# Side-chain replacements in a minibinder against FliT

Target, the flagellar protein FliT from a Planctomycetota bacterium: MIAETYSPAFWQRLTRLRSISRLVLAALEEDDVDRVKALSEEAEERMGEIRPIIESRLQDPDRTEDDEQLADMVGDLKLMNDRILDVLSVKTEETRRAIGEAKEARLRLMRFKATRGGQDARVIDRRG

Starting binder, 64 residues: MKTLEELERELESAARAFEDAIRNGGSSREVQRAQLEYLVALIRFRRQERMEVLDEFLRRYRDA

Predicted structure:
Amino acid sequence: MIAETYSPAFWQRLTRLRSISRLVLAALEEDDVDRVKALSEEAEERMGEIRPIIESRLQDPDRTEDDEQLADMVGDLKLMNDRILDVLSVKTEETRRAIGEAKEARLRLMRFKATRGGQDARVIDRRG
Amino acid sequence: MKTLEELERELESAARAFEDAIRNGGSSREVQRAQLEYLVALIRFRRQERMEVLDEFLRRYRDA
Repeated sequence: MIAETYSPAFWQRLTRLRSISRLVLAALEEDDVDRVKALSEEAEERMGEIRPIIESRLQDPDRTEDDEQLADMVGDLKLMNDRILDVLSVKTEETRRAIGEAKEARLRLMRFKATRGGQDARVIDRRG
Repeated sequence: MKTLEELERELESAARAFEDAIRNGGSSREVQRAQLEYLVALIRFRRQERMEVLDEFLRRYRDA
């Protein structure tokens, strides 16, 4: 068949998706959350353009060399998306842990005051 | 593996928590945490939604 399985425009959109993933990682390194959000919105638009083409392709039992190329690029996109989620999860966990440590330190201080400073939490509450 | 429905509920919860942090004047760090958790939930939901068709493609290509 002379026609390619996927148009040049399809490949351009898929390539843009991969570029967006790299840009998201860069934006995360700079803590530019607004840019991450904007890039994610563009990614959804590009994915919406690709999805029906892939869904149509899934109805065809005949494989082509272009399908192998698509499989490789899809695998790459999945790895990059997993990396983005790993980076975000690390940042979120670090923040959660810091907040928890501060709360634990305050709780220990409150128990210390109630036990040693007054021997009685009621005295503290009465002042408050 | 979480279902798309479960991820959607998590996204809605995270979005509300982020809105609440802003509305209630949460500390800068609390707002940042809520924003990050919202982005995690958003990206997980969109990954699952988008990857369903891509995973089907990979499975079919690799399994035949």

The binder's second helix lay across a largely helical face of FliT. Its early turns met target Leu88, Thr92 and Ile99, its middle passed the polar Asn81 and Asp82, and its end reached a hydrophobic patch around Leu70, Ala71 and Val74. All structures and binding effects here were computed, and none was measured. Each variant was compared with its parent sequence, the best design up to that point.

## Phe57Gln

Binder Phe57 rested against target Ile54, Leu58, Asp67, Leu70 and Ala71. As I read the prediction, Phe57Gln was a loss for binding. The binder could no longer be placed reliably, perhaps because a polar amide suited this mostly greasy patch poorly.

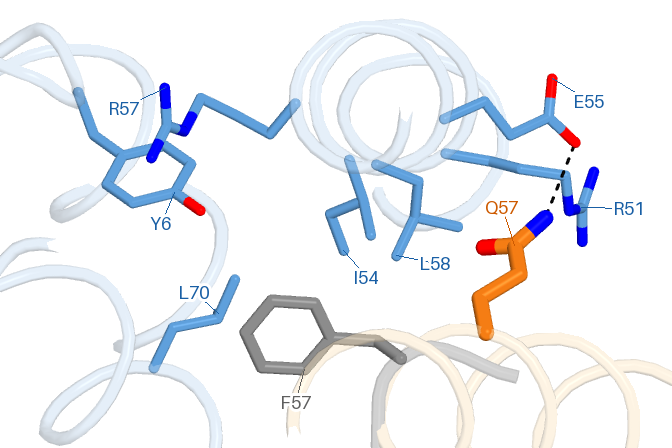
Phe57Gln, with the old side chain gray, the new one orange and target residues, including Ile54, Leu58 and Leu70, blue. Here and below, any dashes link polar atoms that lie close in one sampled model; a bond that most other predictions lack is treated as absent in the text.

## Ile43Phe/Arg47Leu

Binder Ile43 touched target Leu85, while Arg47 touched target Asn81 and formed a salt bridge with Asp82. The pair was neutral for predicted binding and was not kept. Phe43 reached target Val24, Ser40, Ile84 and Leu88, and Leu47 met target Asn81, Ile84 and Leu85. Added packing may have offset the lost salt bridge.

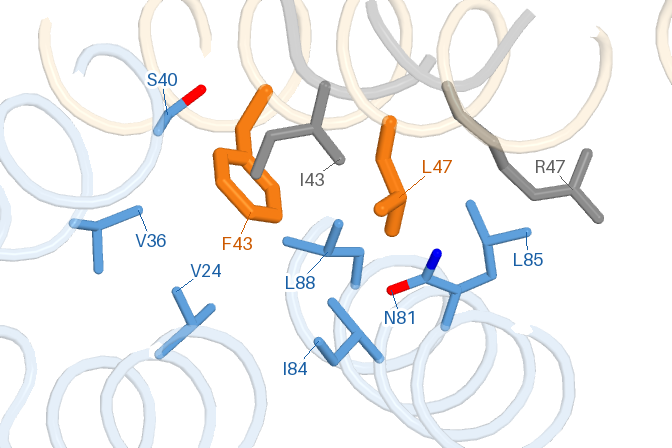
Ile43Phe/Arg47Leu near target Val24, Ser40, Asn81, Ile84 and Leu88.

## Leu54Ala/Leu58Met

Both binder leucines touched target Val74, with Leu54 also against Met47 and Leu58 against Ala71. These replacements were predicted to weaken binding. No dependable arrangement emerged. Alanine probably gave up hydrophobic contact, but methionine may have contributed too.

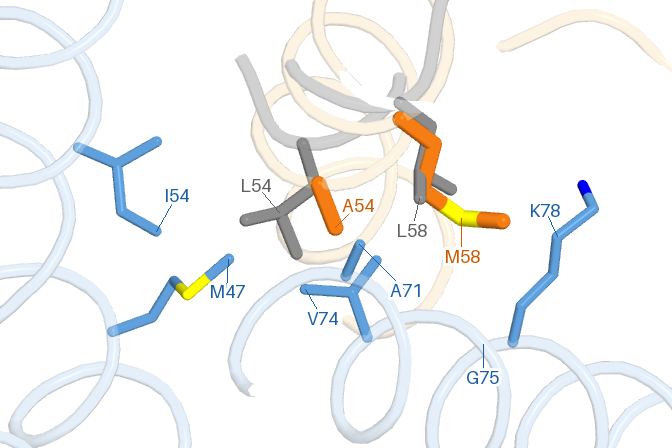
Leu54Ala/Leu58Met near target Met47, Ala71 and Val74.

## Ala64Gly

The binder's terminal Ala64 only grazed target Arg63. To my eye, Ala64Gly was a non-event for modelled binding, and alanine stayed. Glycine made the same marginal contact, so there was apparently little at stake.

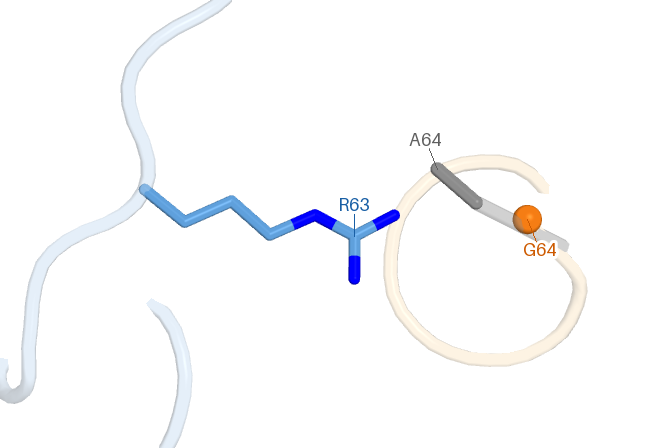
Ala64Gly beside target Arg63.

## Met51Asn/Asp55Lys

Binder Met51 leaned on target Lys78, with which Asp55 formed a salt bridge. The pair was favorable for predicted binding and entered the parent sequence. Asn51 hydrogen-bonded to target Asn81 and Asp82, Lys55 lay against target Lys78, and binder Ile43 picked up target Ser40 and Leu88. These contacts plausibly outweighed the salt bridge and some packing lost elsewhere, though neither replacement was tested alone.

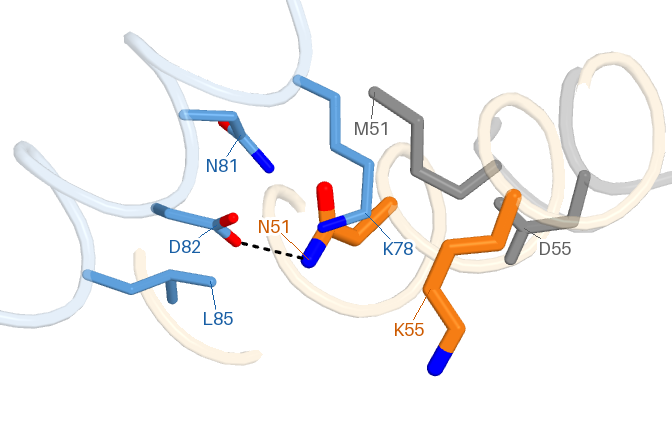
Met51Asn/Asp55Lys near target Lys78, Asn81 and Asp82.

## Leu58Val

Binder Leu58 now contacted target Ala71, Val74, Gly75 and Lys78. Leu58Val was predicted to weaken binding greatly. The model gave no trustworthy placement, but I suspect the shorter, beta-branched valine could not span that surface.

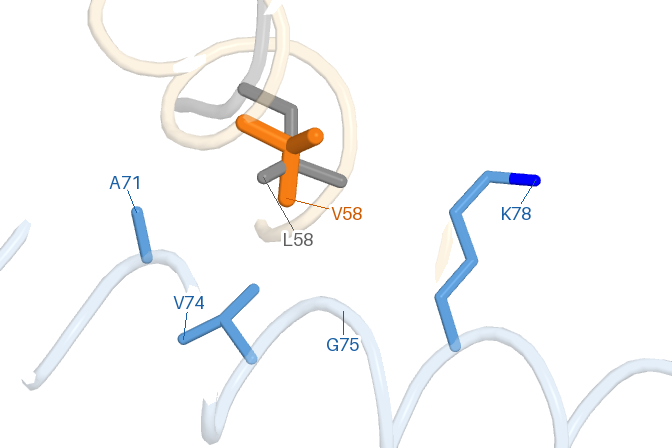
Leu58Val near target Ala71, Val74, Gly75 and Lys78.

## Ala41Leu

Binder Ala41 had no consistent contact with FliT. The way I see it, Ala41Leu was a large gain for predicted binding, and it was carried forward. Leu41 reached target Thr92 and binder Leu36 gained target Thr95, although binder Arg60 lost a hydrogen bond to the target backbone. Leucine seems to have bridged a gap that alanine left open.

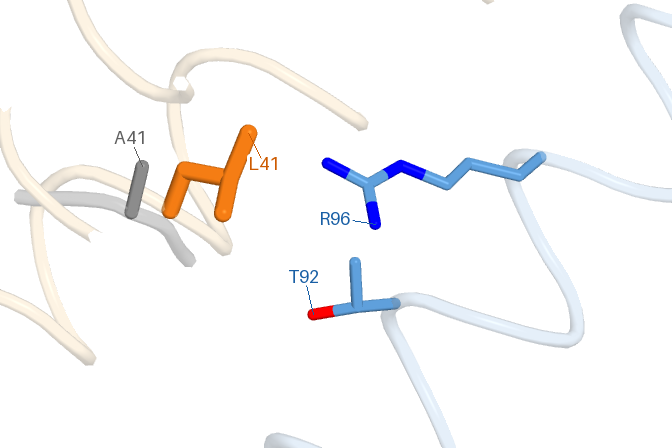
Ala41Leu beside target Thr92 and Arg96.

## Arg44Gly

Binder Arg44 lay along target Leu88 and Ser89 and hydrogen-bonded to Thr92. Arg44Gly was unfavorable for computed binding. Glycine merely brushed target Leu85 and Leu88. Losing the side chain's contacts was the likely cost, and glycine may also have loosened the helix.

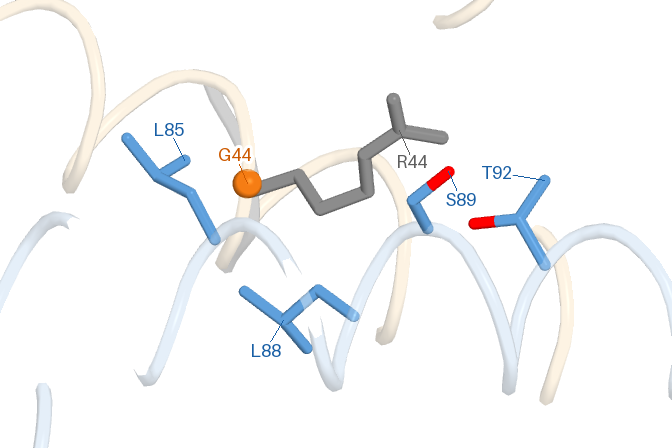
Arg44Gly near target Leu85, Leu88, Ser89 and Thr92.

## Leu58Val with Leu41 present

In this parent sequence, binder Leu58 touched target Ala71, Val74 and Gly75. Leu58Val was again predicted to weaken binding, though less severely. Valine retained only target Val74, supporting the idea that it lacked reach.

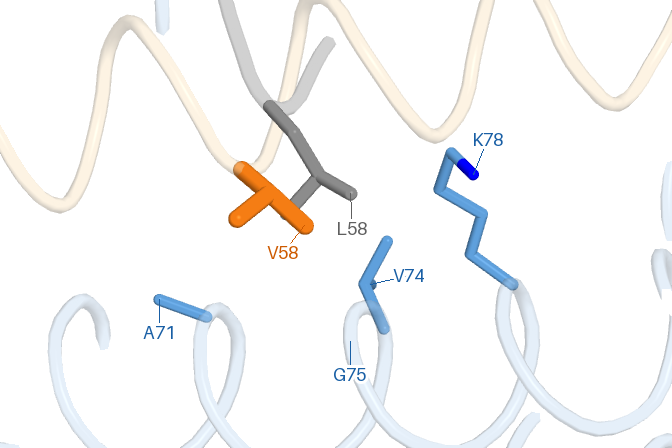
Leu58Val beside target Ala71, Val74, Gly75 and Lys78.

## Leu41Phe

Binder Leu41 sat against target Thr92. I read Leu41Phe as a large loss for predicted binding. The ring touched target Thr92 and Arg96, but binder Leu36 lost target Thr95, and binder Glu37 lost target Ile99. Its bulk may have disturbed the neighboring packing.

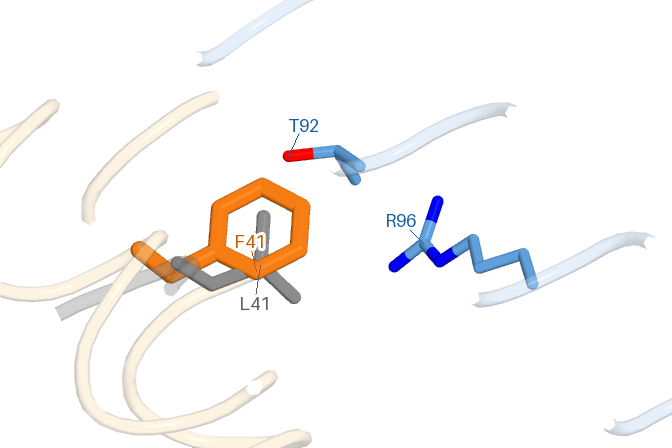
Leu41Phe beside target Thr92 and Arg96.

## Val53Gln/Leu54Phe

Binder Val53 touched target Arg51, and Leu54 touched target Val74, Leu77 and Lys78. The pair was unfavorable for modelled binding. The binder settled differently, with neither new residue in steady contact. Added polarity, added bulk or their combination could have been responsible.

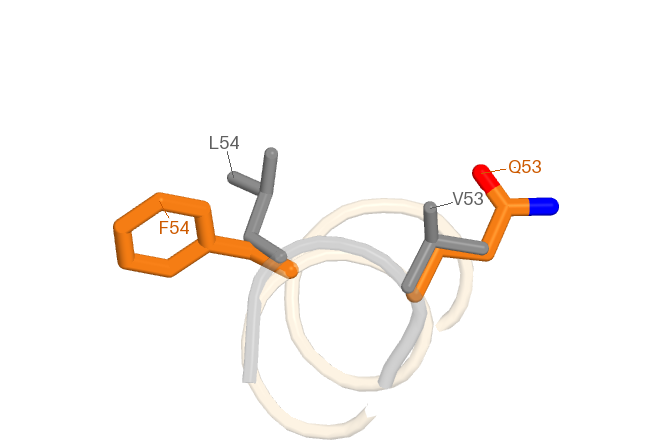
Val53Gln/Leu54Phe, with the old binder laid onto the new pose and no target residue near enough to draw.

## Leu36Gly

Binder Leu36 contacted target Val33 and Thr95. Leu36Gly was predicted to weaken binding. Glycine held neither contact, suggesting that leucine helped anchor this end of the helix.

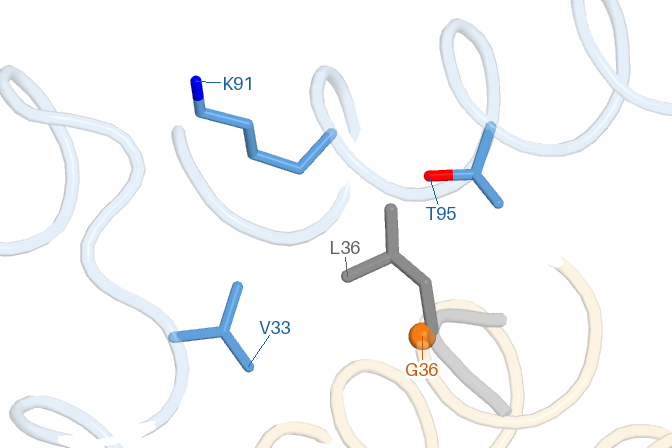
Leu36Gly near target Val33, Lys91 and Thr95.

## Phe57Leu/Arg60Gln

Binder Phe57 covered target Ile54, Leu58, Leu70, Ala71 and Val74, while Arg60 touched target Leu58 and paired with Glu55. As I see the prediction, this was a large loss for binding. The binder relocated, putting Leu57 on target Leu109 and Gln60 loosely near target Leu109, Phe112 and Lys113. Losing the salt bridge may have mattered, but the two effects could not be separated.

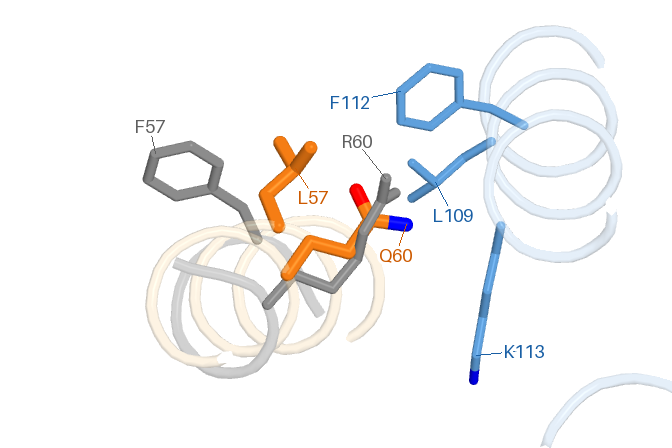
Phe57Leu/Arg60Gln near target Leu109, Phe112 and Lys113, with the old binder laid onto the new pose.

## Leu58Glu

Binder Leu58 lay over target Ala71, Val74 and Gly75. Leu58Glu was strongly unfavorable for predicted binding. Glutamate formed a salt bridge with target Lys78, apparently a poor exchange for the nonpolar packing it abandoned.

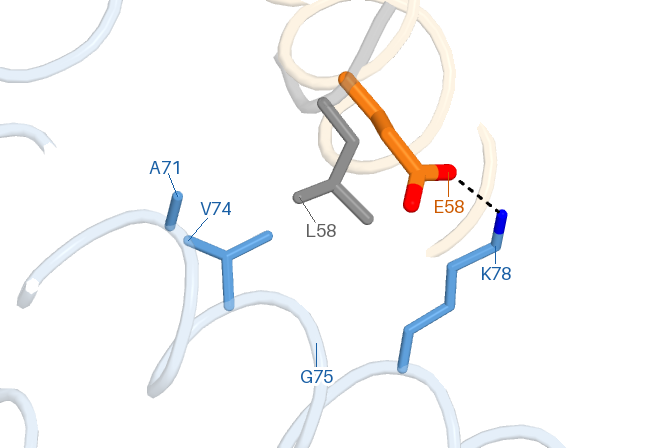
Leu58Glu near target Ala71, Val74, Gly75 and Lys78.

## Phe57Val

Binder Phe57 still spanned target Ile54, Leu58, Leu70, Ala71 and Val74. Phe57Val was predicted to strengthen binding greatly and joined the parent sequence. Valine kept only target Leu70 and Val74, but binder Val40, Arg44 and Asn51 gained contacts with target Leu88, Leu85 and Asn81, respectively, while a few others disappeared. A compact hydrophobe may have let the helix seat better. Shrinking the residue was not the whole explanation, given the glutamine and leucine variants.

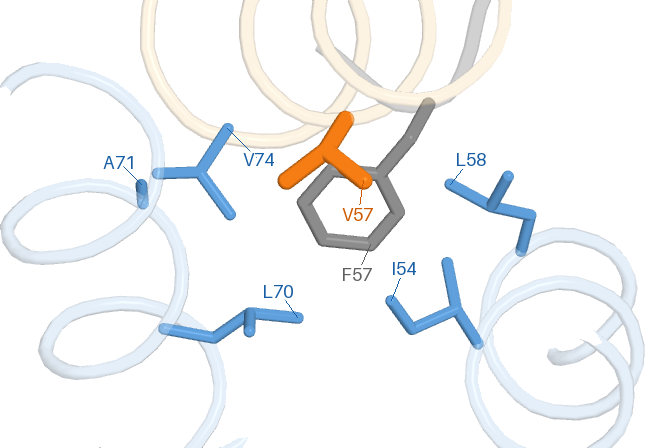
Phe57Val near target Ile54, Leu58, Leu70, Ala71 and Val74.

## Arg46Lys/Leu58Asn

Binder Arg46 touched target Glu44, and binder Leu58 touched target Ala71, Val74, Gly75 and Lys78. I took the pair as a loss for computed binding. Lys46 preserved its contact, whereas Asn58 only skimmed leucine's former partners. That makes asparagine the likelier cause, although it was not isolated.

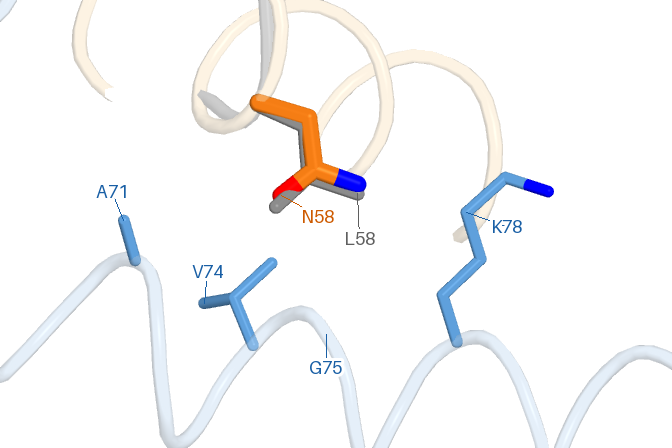
Leu58Asn near target Ala71, Val74, Gly75 and Lys78.

## Leu54Phe

Binder Leu54 rested on target Val74, Leu77 and Lys78. Leu54Phe was neutral for predicted binding, so leucine remained. The ring kept those partners and added target Met47, but binder Val53 lost Met47, suggesting that packing was mostly redistributed. This tolerance casts suspicion on glutamine in Val53Gln/Leu54Phe, although that variant had a different parent sequence.

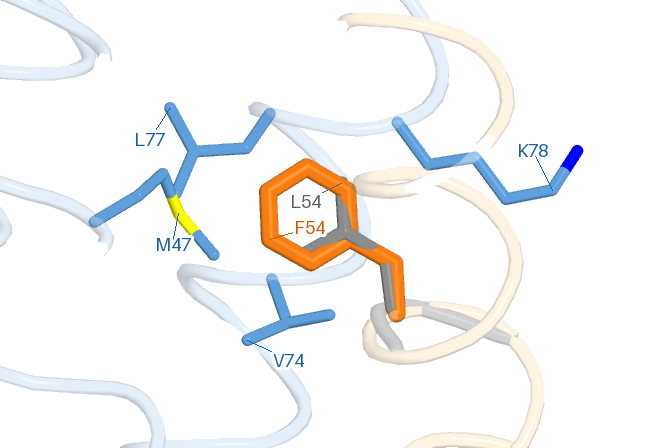
Leu54Phe near target Met47, Val74, Leu77 and Lys78.

## Arg44Lys/Arg62Lys

Binder Arg44 ran along target Leu85, Leu88 and Ser89 and hydrogen-bonded to Thr92, while binder Arg62 paired with target Asp72. The replacements were predicted to weaken binding. Lys44 kept the packing but hydrogen-bonded to target Ser89 instead, and Lys62 kept the salt bridge and added target Ala71. Such small shifts did not clearly explain the result.

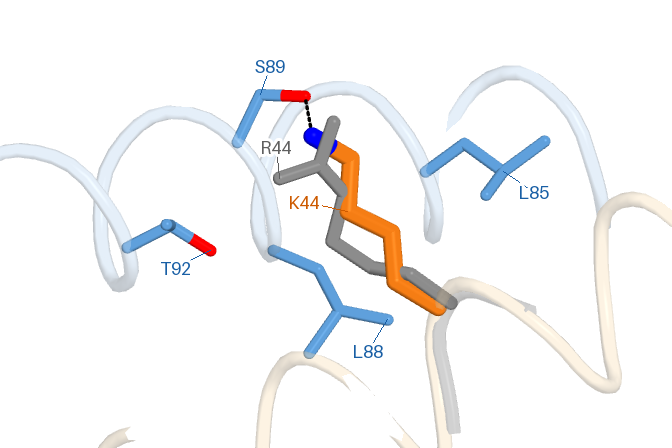
Arg44Lys near target Leu85, Leu88, Ser89 and Thr92.

## Leu41Lys/Glu56Tyr

Binder Leu41 touched target Thr92, and Glu56 touched target Leu58. In my reading, this pair was a large loss for modelled binding. Tyr56 retained its contact, but Lys41 put a positive charge beside target Arg96, which lost its salt bridges to binder Glu10 and Glu37. Repulsion seems the likely cause, though tyrosine could not be cleared.

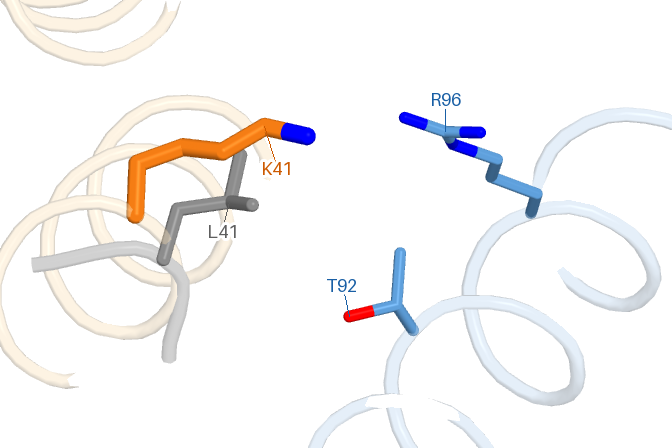
Leu41Lys beside target Thr92 and Arg96.

## Ala41Leu/Met51Asn/Asp55Lys/Phe57Val

The best design carried these four replacements and was predicted to bind far better than the starting binder, with a confidently modelled interface.

Final sequence: MKTLEELERELESAARAFEDAIRNGGSSREVQRAQLEYLVLLIRFRRQERNEVLKEVLRRYRDA

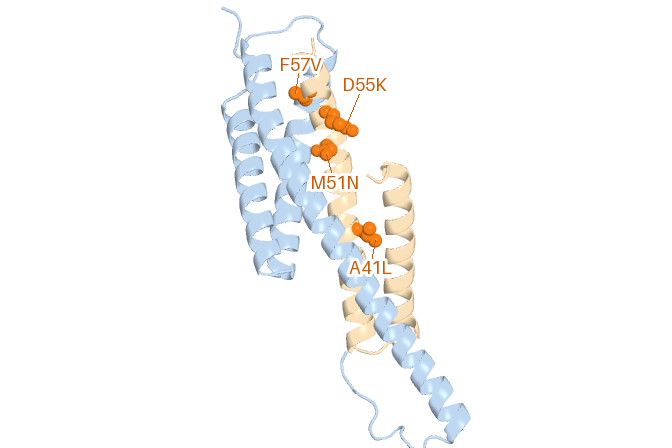
The final complex, with FliT pale blue, the binder pale orange and side chains that differ from the start as orange spheres.

Against FliT, the predictions favored a helix bearing hydrophobic side chains of particular sizes. Binder position 41 preferred leucine against target Thr92, over either alanine or phenylalanine. Position 57 preferred valine on target Leu70 and Val74, whereas position 58 preferred leucine's longer reach across target Ala71, Val74 and Gly75. Binder Leu36 supported the other end, and position 54 accepted leucine or phenylalanine.

The favored polar contacts were binder Arg44 with target Thr92, and binder Asn51, introduced together with Lys55, with target Asn81 and Asp82. The predictions argued against glycine at binder positions 36 and 44, against polar residues at 57 and 58, and probably against a positive charge at 41, beside target Arg96.